Researcher: The target is a 1,4-alpha-glucan branching enzyme from Bacteroidota, possibly just one domain: METSKQTSNHQQIKQWAEERNGVPTRIKGTGNSTSDGVLRIHFPEHSNADDFEEISWDDFFETFDDKNLNFLYQDEKEDGETSTFHKFVNKD

The starting design is an 85-residue minibinder: SLALRKKRIFLKKYRKIRRELKREVAALKGLSGGIRGEFKDLFDTVENLMEQLSDPTKDIKKIRTLQTDIKHIVRIIEKKIKKNQ

Predicted complex (target, then binder):
Amino acid sequence: METSKQTSNHQQIKQWAEERNGVPTRIKGTGNSTSDGVLRIHFPEHSNADDFEEISWDDFFETFDDKNLNFLYQDEKEDGETSTFHKFVNKD
Amino acid sequence: SLALRKKRIFLKKYRKIRRELKREVAALKGLSGGIRGEFKDLFDTVENLMEQLSDPTKDIKKIRTLQTDIKHIVRIIEKKIKKNQ
Repeated sequence: METSKQTSNHQQIKQWAEERNGVPTRIKGTGNSTSDGVLRIHFPEHSNADDFEEISWDDFFETFDDKNLNFLYQDEKEDGETSTFHKFVNKD
Repeated sequence: SLALRKKRIFLKKYRKIRRELKREVAALKGLSGGIRGEFKDLFDTVENLMEQLSDPTKDIKKIRTLQTDIKHIVRIIEKKIKKNQ
């Protein structure tokens, strides 16, 4: 059974992503509204980035905090391989 | 009270919208020929937003924003499917 973790700690999220060659992004076309965009960590080795625009970690975390999100993630898959699974959940 | 009744009506409406979006996403997954790299990321994002939409404690403005974002990403997926046809 896989174990998911949650955190709001910016350095922990950044470290998790960068260890996996992930970059902070938002979905193109969502960052020009009052929402400041839909966040993703994009992994270039898995797919192209046609629909994502890279943003700074500062902008990423500004939106993350403004939307009152937590980061749900896994370090490893059930087979022990490195995981890139993540999602954003509402804080309690 | 009127406030509780209005909230209950709103929650019923948004649950219906969420259900309809799930069906649309499932249909798009079928049309995409499965879930591949760039489609997987977009579908994962939509499903993640739909999970946030299901939170009954969110206010109407936040729910409207989520619905707008979901529809935008669905449009991106639709465009990509058309290009692959």

How does it sit?

Modeller: The structures and every change in binding are computed, not measured. Binder helix 2 runs from the target's Ser47–Asp51 loop, past Ile27 and Val38, to its Lys87–Asn90 strand. Helix 3 lies alongside, covering target Ile27–Thr30 and reaching Asp51.

Researcher: What happens with I35D, T45V and D55E, all in helix 2?

Modeller: Predicted binding is improved, and this mutant becomes the template. Binder Val45 keeps threonine's contact with target Ile27 and adds Arg40, plausibly because a methyl suits that patch better than a hydroxyl. The longer Glu55 hydrogen-bonds to target Asn90, which aspartate only grazed. Position 35 makes no lasting contact, and no substitution can be credited alone.

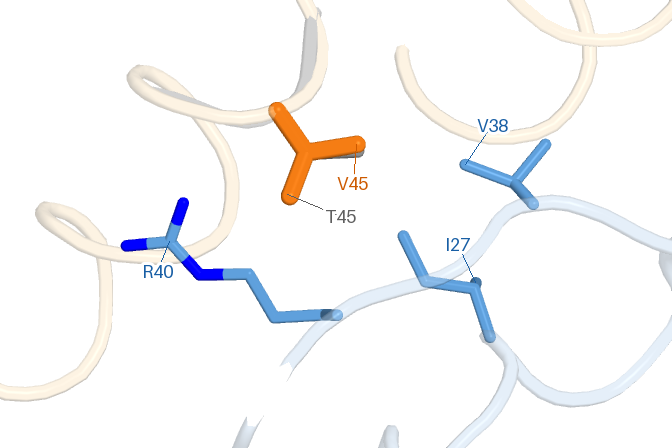
T45V beside target Ile27, Val38 and Arg40, with the old side chain gray, the new orange and target residues blue. Here and below, any dashes link polar atoms that lie close in one sampled model; the text follows the consensus of the predictions, so the two can differ.

Researcher: And E38D, N48H and K62R?

Modeller: This mutant ranks lower. Binder His48 still touches target Lys87 but loses asparagine's contact and backbone hydrogen bond with Phe88. That may outweigh Asp38's new bonds to the target's Ser47 loop and Arg62's to the Lys67 backbone.

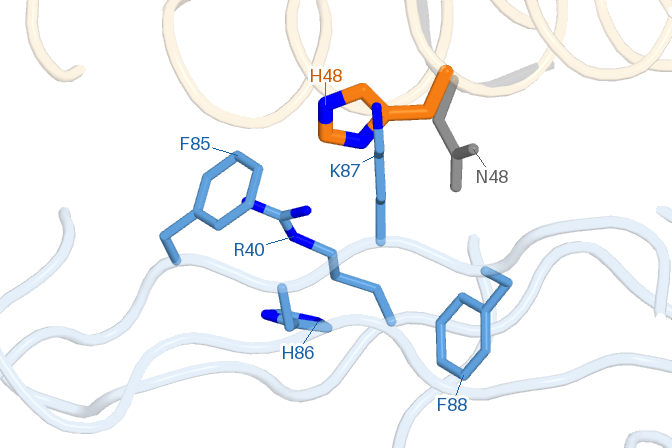
N48H near target Lys87 and Phe88.

Researcher: What about L42A, E51L and I73L?

Modeller: They bring a predicted loss. The small binder Ala42 scarcely reaches target Asp51, where leucine rested, and uncharged Leu51 gives up the salt bridge to target Lys87. Leu73, on helix 3, retains the contact with target Ile27.

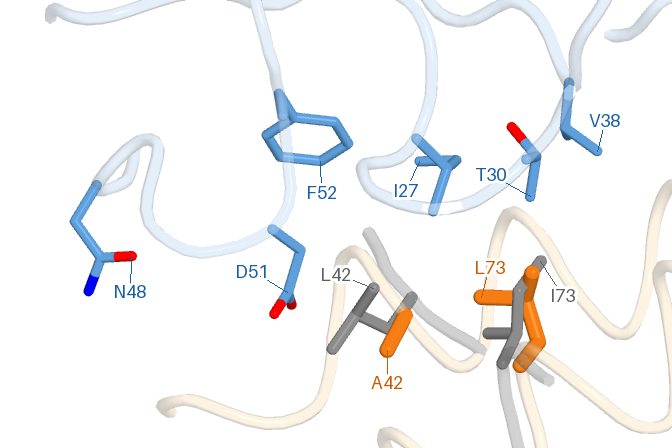
I73L and L42A among target Ile27, Val38 and Asp51.

Researcher: How do D41N, L49M and E55M fare?

Modeller: The modelled interface deteriorates. Neutral binder Asn41 hydrogen-bonds to target Arg40 but cannot keep aspartate's salt bridge. Met55 touches target Asn90 without glutamate's hydrogen bond, while Met49 meets target Val38 as leucine did.

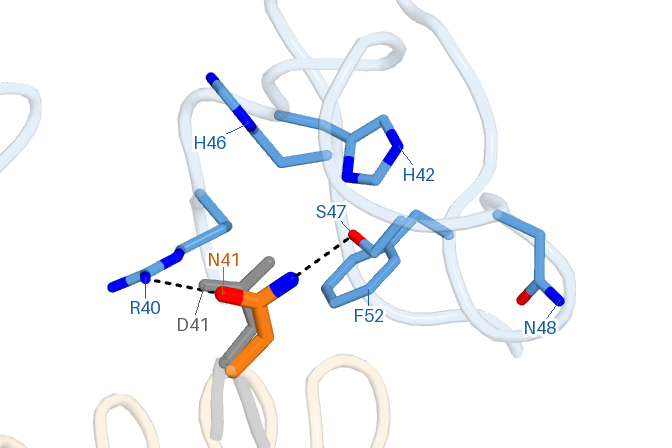
D41N near target Arg40, Ser47 and Phe52.

Researcher: Suppose we take D41S, K62S and K80S?

Modeller: The combination is predicted to be harmful. These serines are short and uncharged: binder position 41 keeps only a hydrogen bond to target Arg40, position 62 loses target Asn90, and position 80 loses its salt bridge to target Asp51.

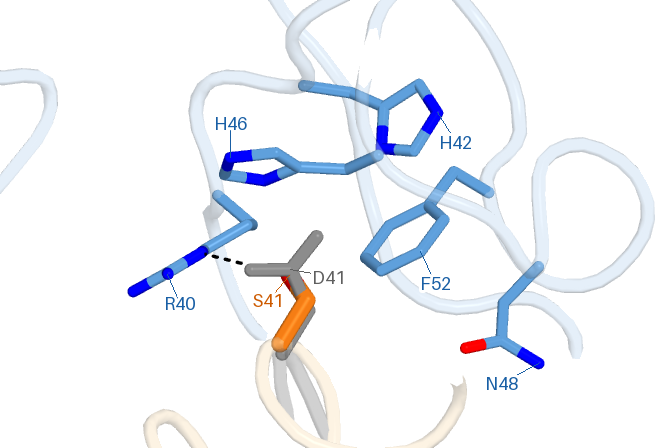
D41S near target Arg40, His46 and Phe52.

Researcher: And L49M, E51D and K80A?

Modeller: Predicted binding is reduced. Binder Met49 and Asp51 preserve the contacts with target Val38 and Lys87, respectively. Likelier costs are Ala80 losing the bridge to target Asp51, and binder Asn48 no longer resting against target Phe88.

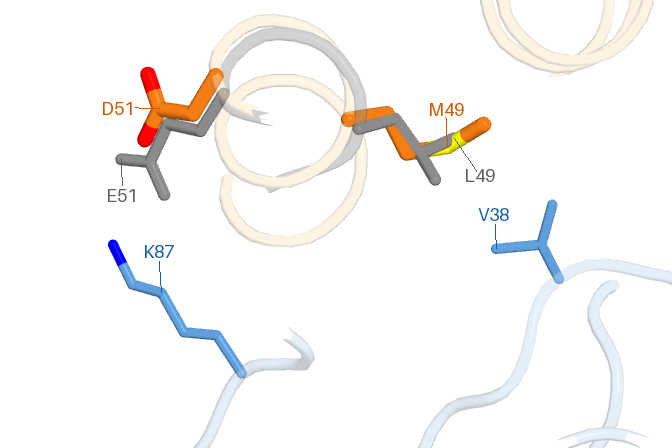
L49M and E51D with target Val38 and Lys87.

Researcher: What do L42R, E51G and E55F do?

Modeller: Together they are predicted to be harmless, ranking about level, so the template stays. Where leucine simply touched target Asp51, binder Arg42 forms a salt bridge, also hydrogen-bonding to target Ser47 and Asn48. This may offset Gly51 losing target Lys87 and Phe55 losing the bond to target Asn90.

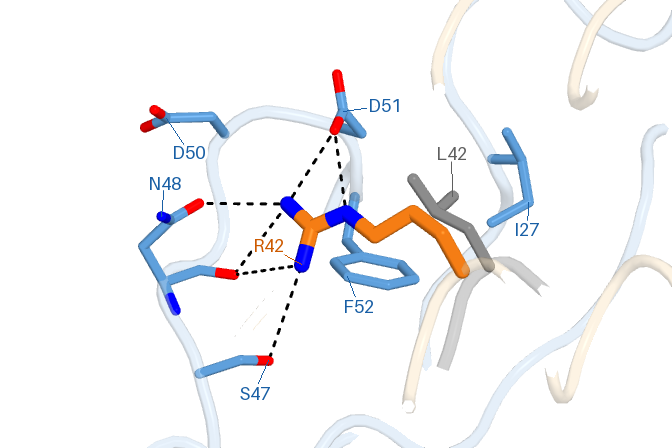
L42R among target Ser47, Asn48, Asp51 and Phe52.

Researcher: What about E38I, N48R and K62L?

Modeller: The mutant ranks far lower, and the binder shifts position. Its bulky Arg48 leaves target Lys87 and Phe88 for Leu69, Val89 and Asn90. Leu62 cannot make lysine's hydrogen bond to target Asn90, and Ile38 only skims the target. Losing the Phe88 backbone bond may help unseat helix 2.

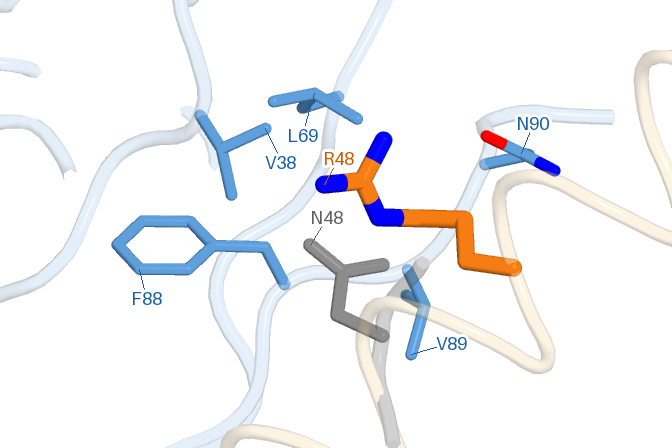
N48R near target Leu69, Phe88, Val89 and Asn90, with the old binder laid onto the new pose.

Researcher: And E51R, E55V and K62M?

Modeller: That gives a large predicted loss. Binder Arg51 puts positive charge beside target Lys87, probably turning attraction into repulsion. Nonpolar Val55 and Met62 both give up hydrogen bonds to target Asn90.

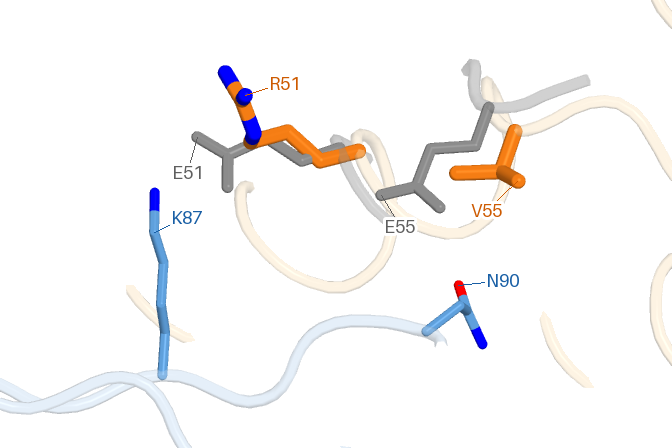
E51R and E55V with target Lys87 and Asn90.

Researcher: How about L49Q, E55S and D69W?

Modeller: Predicted binding is reduced. On helix 3, binder Trp69 spreads beyond target Val38 to Thr30, Asp36 and Gly37, but His72 loses target Thr30 and Ile73 loses target Ile27, suggesting crowding. Ser55 falls short of target Asn90, and Gln49 sets a polar group against target Val38.

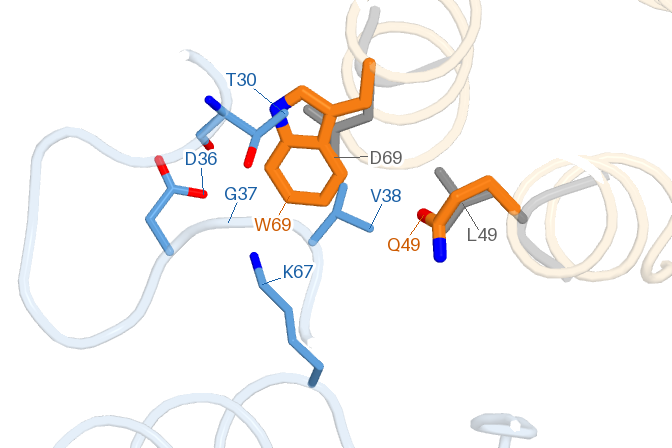
D69W and L49Q near target Thr30, Asp36, Gly37 and Val38.

Researcher: What happens with E24Q, E38V and P56V?

Modeller: The modelled interface improves greatly, making this the new template. Binder Val38 nestles against target Ser47 and Asn48, which glutamate only brushed. Binder Gly34 and Asp35 now hydrogen-bond to that asparagine, although Asp35 nears the like-charged target Asp50. A compact, neutral side chain may let this acidic loop settle closer. Binder Gln24 makes no lasting contact and Val56 grazes target Asn90, but either could contribute.

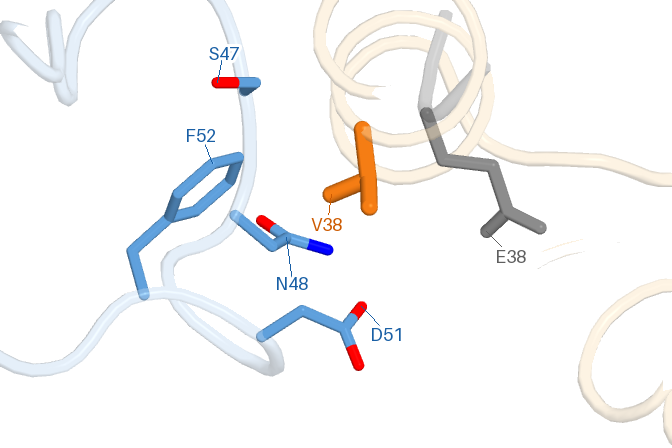
E38V beside target Ser47 and Asn48.

Researcher: And D35N, E51I and I76V?

Modeller: They are predicted to be very harmful. Binder Asn35 loses aspartate's bond to target Asn48, and binder Gly34 and Val38 let go of that loop too. Ile51 touches target Lys87 without a salt bridge. Val76, like isoleucine, is marginal to the interface.

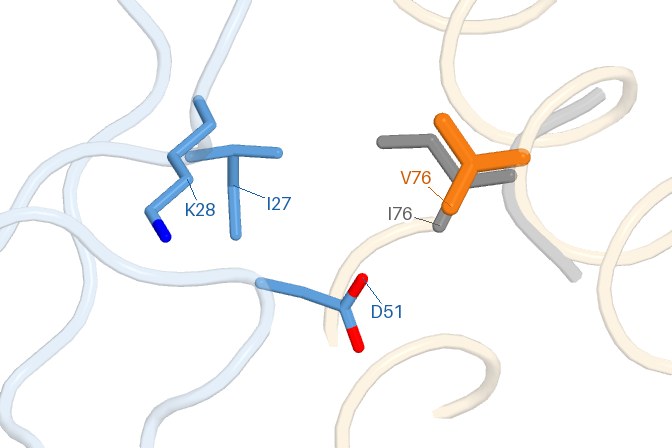
I76V near target Ile27, Lys28 and Asp51.

Researcher: What about S32T, G34Y and D69H?

Modeller: This mutant ranks much lower. Binder Tyr34 loses glycine's backbone bond to target Asn48, perhaps because a ring prevents close approach, and Thr32 and Asp35 also disengage. His69 gains a bond to the target's Thr30 backbone, apparently insufficient compensation.

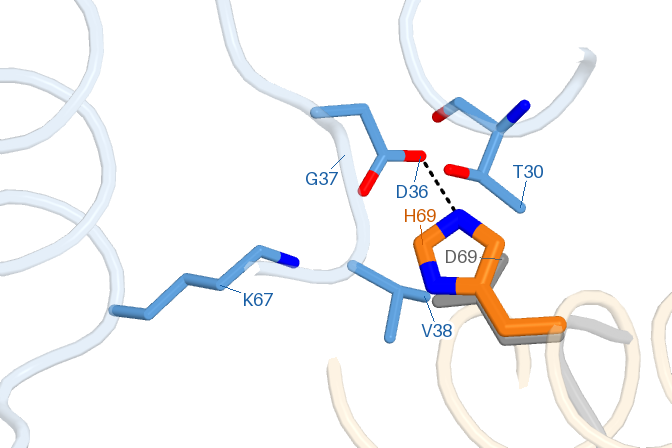
D69H near target Thr30 and Val38.

Researcher: And D44Y, E51Y and E55Q?

Modeller: The result is a predicted loss. On helix 2, Tyr44 trades aspartate's salt bridge with target Arg40 for contact with target His86. Tyr51 gives up the bridge to target Lys87, and Gln55 hardly reaches target Asn90. Charge pairing seems to matter more here than aromatic bulk.

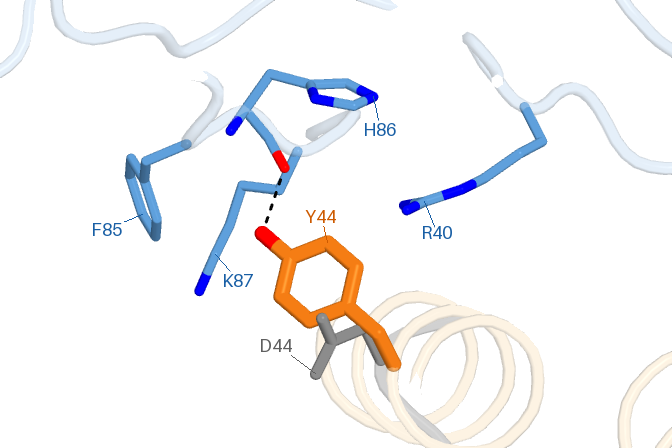
D44Y near target Arg40 and His86.

Researcher: How do E51P, T65I and I76E fare?

Modeller: Predicted binding is sharply reduced, and the binder cannot be placed reliably, so no new contacts explain it. Proline may disrupt helix 2 while removing the partner of target Lys87, and Glu76 could repel target Asp51. Binder Thr65 had only grazed target Lys67.

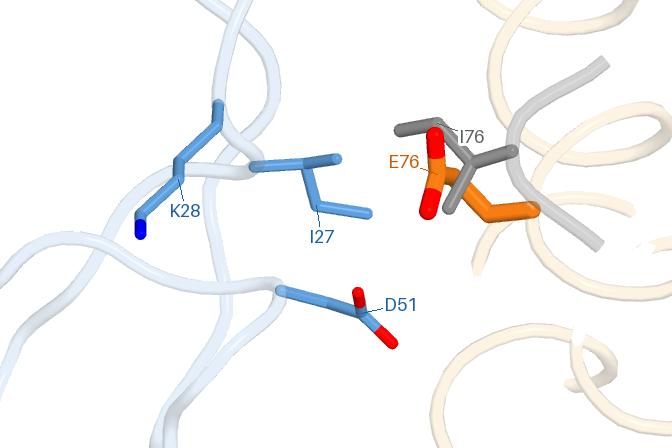
I76E with target Ile27, Lys28 and Asp51.

Researcher: What about G37E, D41S and N48D?

Modeller: The modelled interface deteriorates. Binder Asp48 gains a salt bridge to target Lys87 but loses Phe88, whose backbone may need asparagine's hydrogen-bond donor. Ser41 forfeits the bridge to target Arg40, and Glu37, like glycine, only brushes target His46 and Ser47.

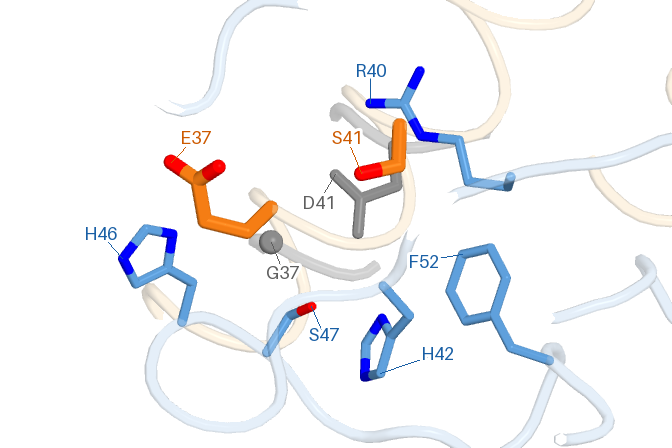
D41S and G37E near target Arg40, His46, Ser47 and Phe52.

Researcher: Which design is best overall?

Modeller: The template carrying E24Q, I35D, E38V, T45V, D55E and P56V ranks far above the start, with a confidently predicted interface: SLALRKKRIFLKKYRKIRRELKRQVAALKGLSGGDRGVFKDLFDVVENLMEQLSEVTKDIKKIRTLQTDIKHIVRIIEKKIKKNQ

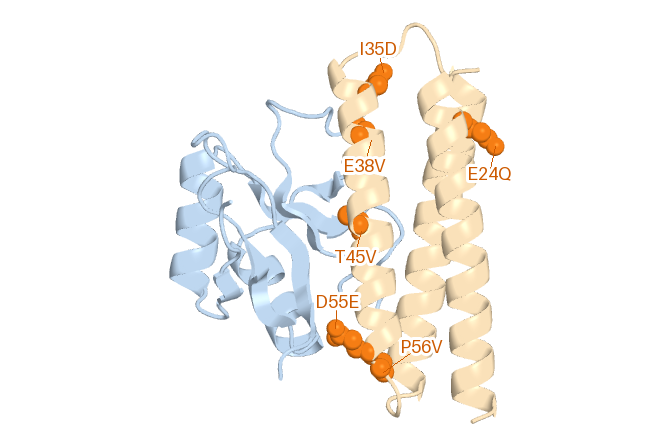
The whole final complex, target pale blue and binder pale orange, with side chains that differ from the start as orange spheres.

Researcher: What does this target want from a binder?

Modeller: Substitutions came in groups, so individual preferences are inferred. The predictions favor a nonpolar centre, with binder Val45, Leu49 and Ile73 covering target Ile27 and Val38. Around it they favor complementary charges: binder Asp41 and Asp44 for target Arg40, Glu51 for target Lys87, and Lys80 for target Asp50 and Asp51.

They also favor hydrogen bonds from binder Asn48 and Gln52 to the target's Phe88 backbone, and from Glu55 and Lys62 to target Asn90. Against the target's Ser47–Asn48 loop, compact binder Gly34, Asp35 and Val38 fare best.

The predictions argue against bulk at binder positions 34, 48 and 69, positive charge or proline at 51, and dropping salt bridges without compensation, such as binder Arg42 may supply.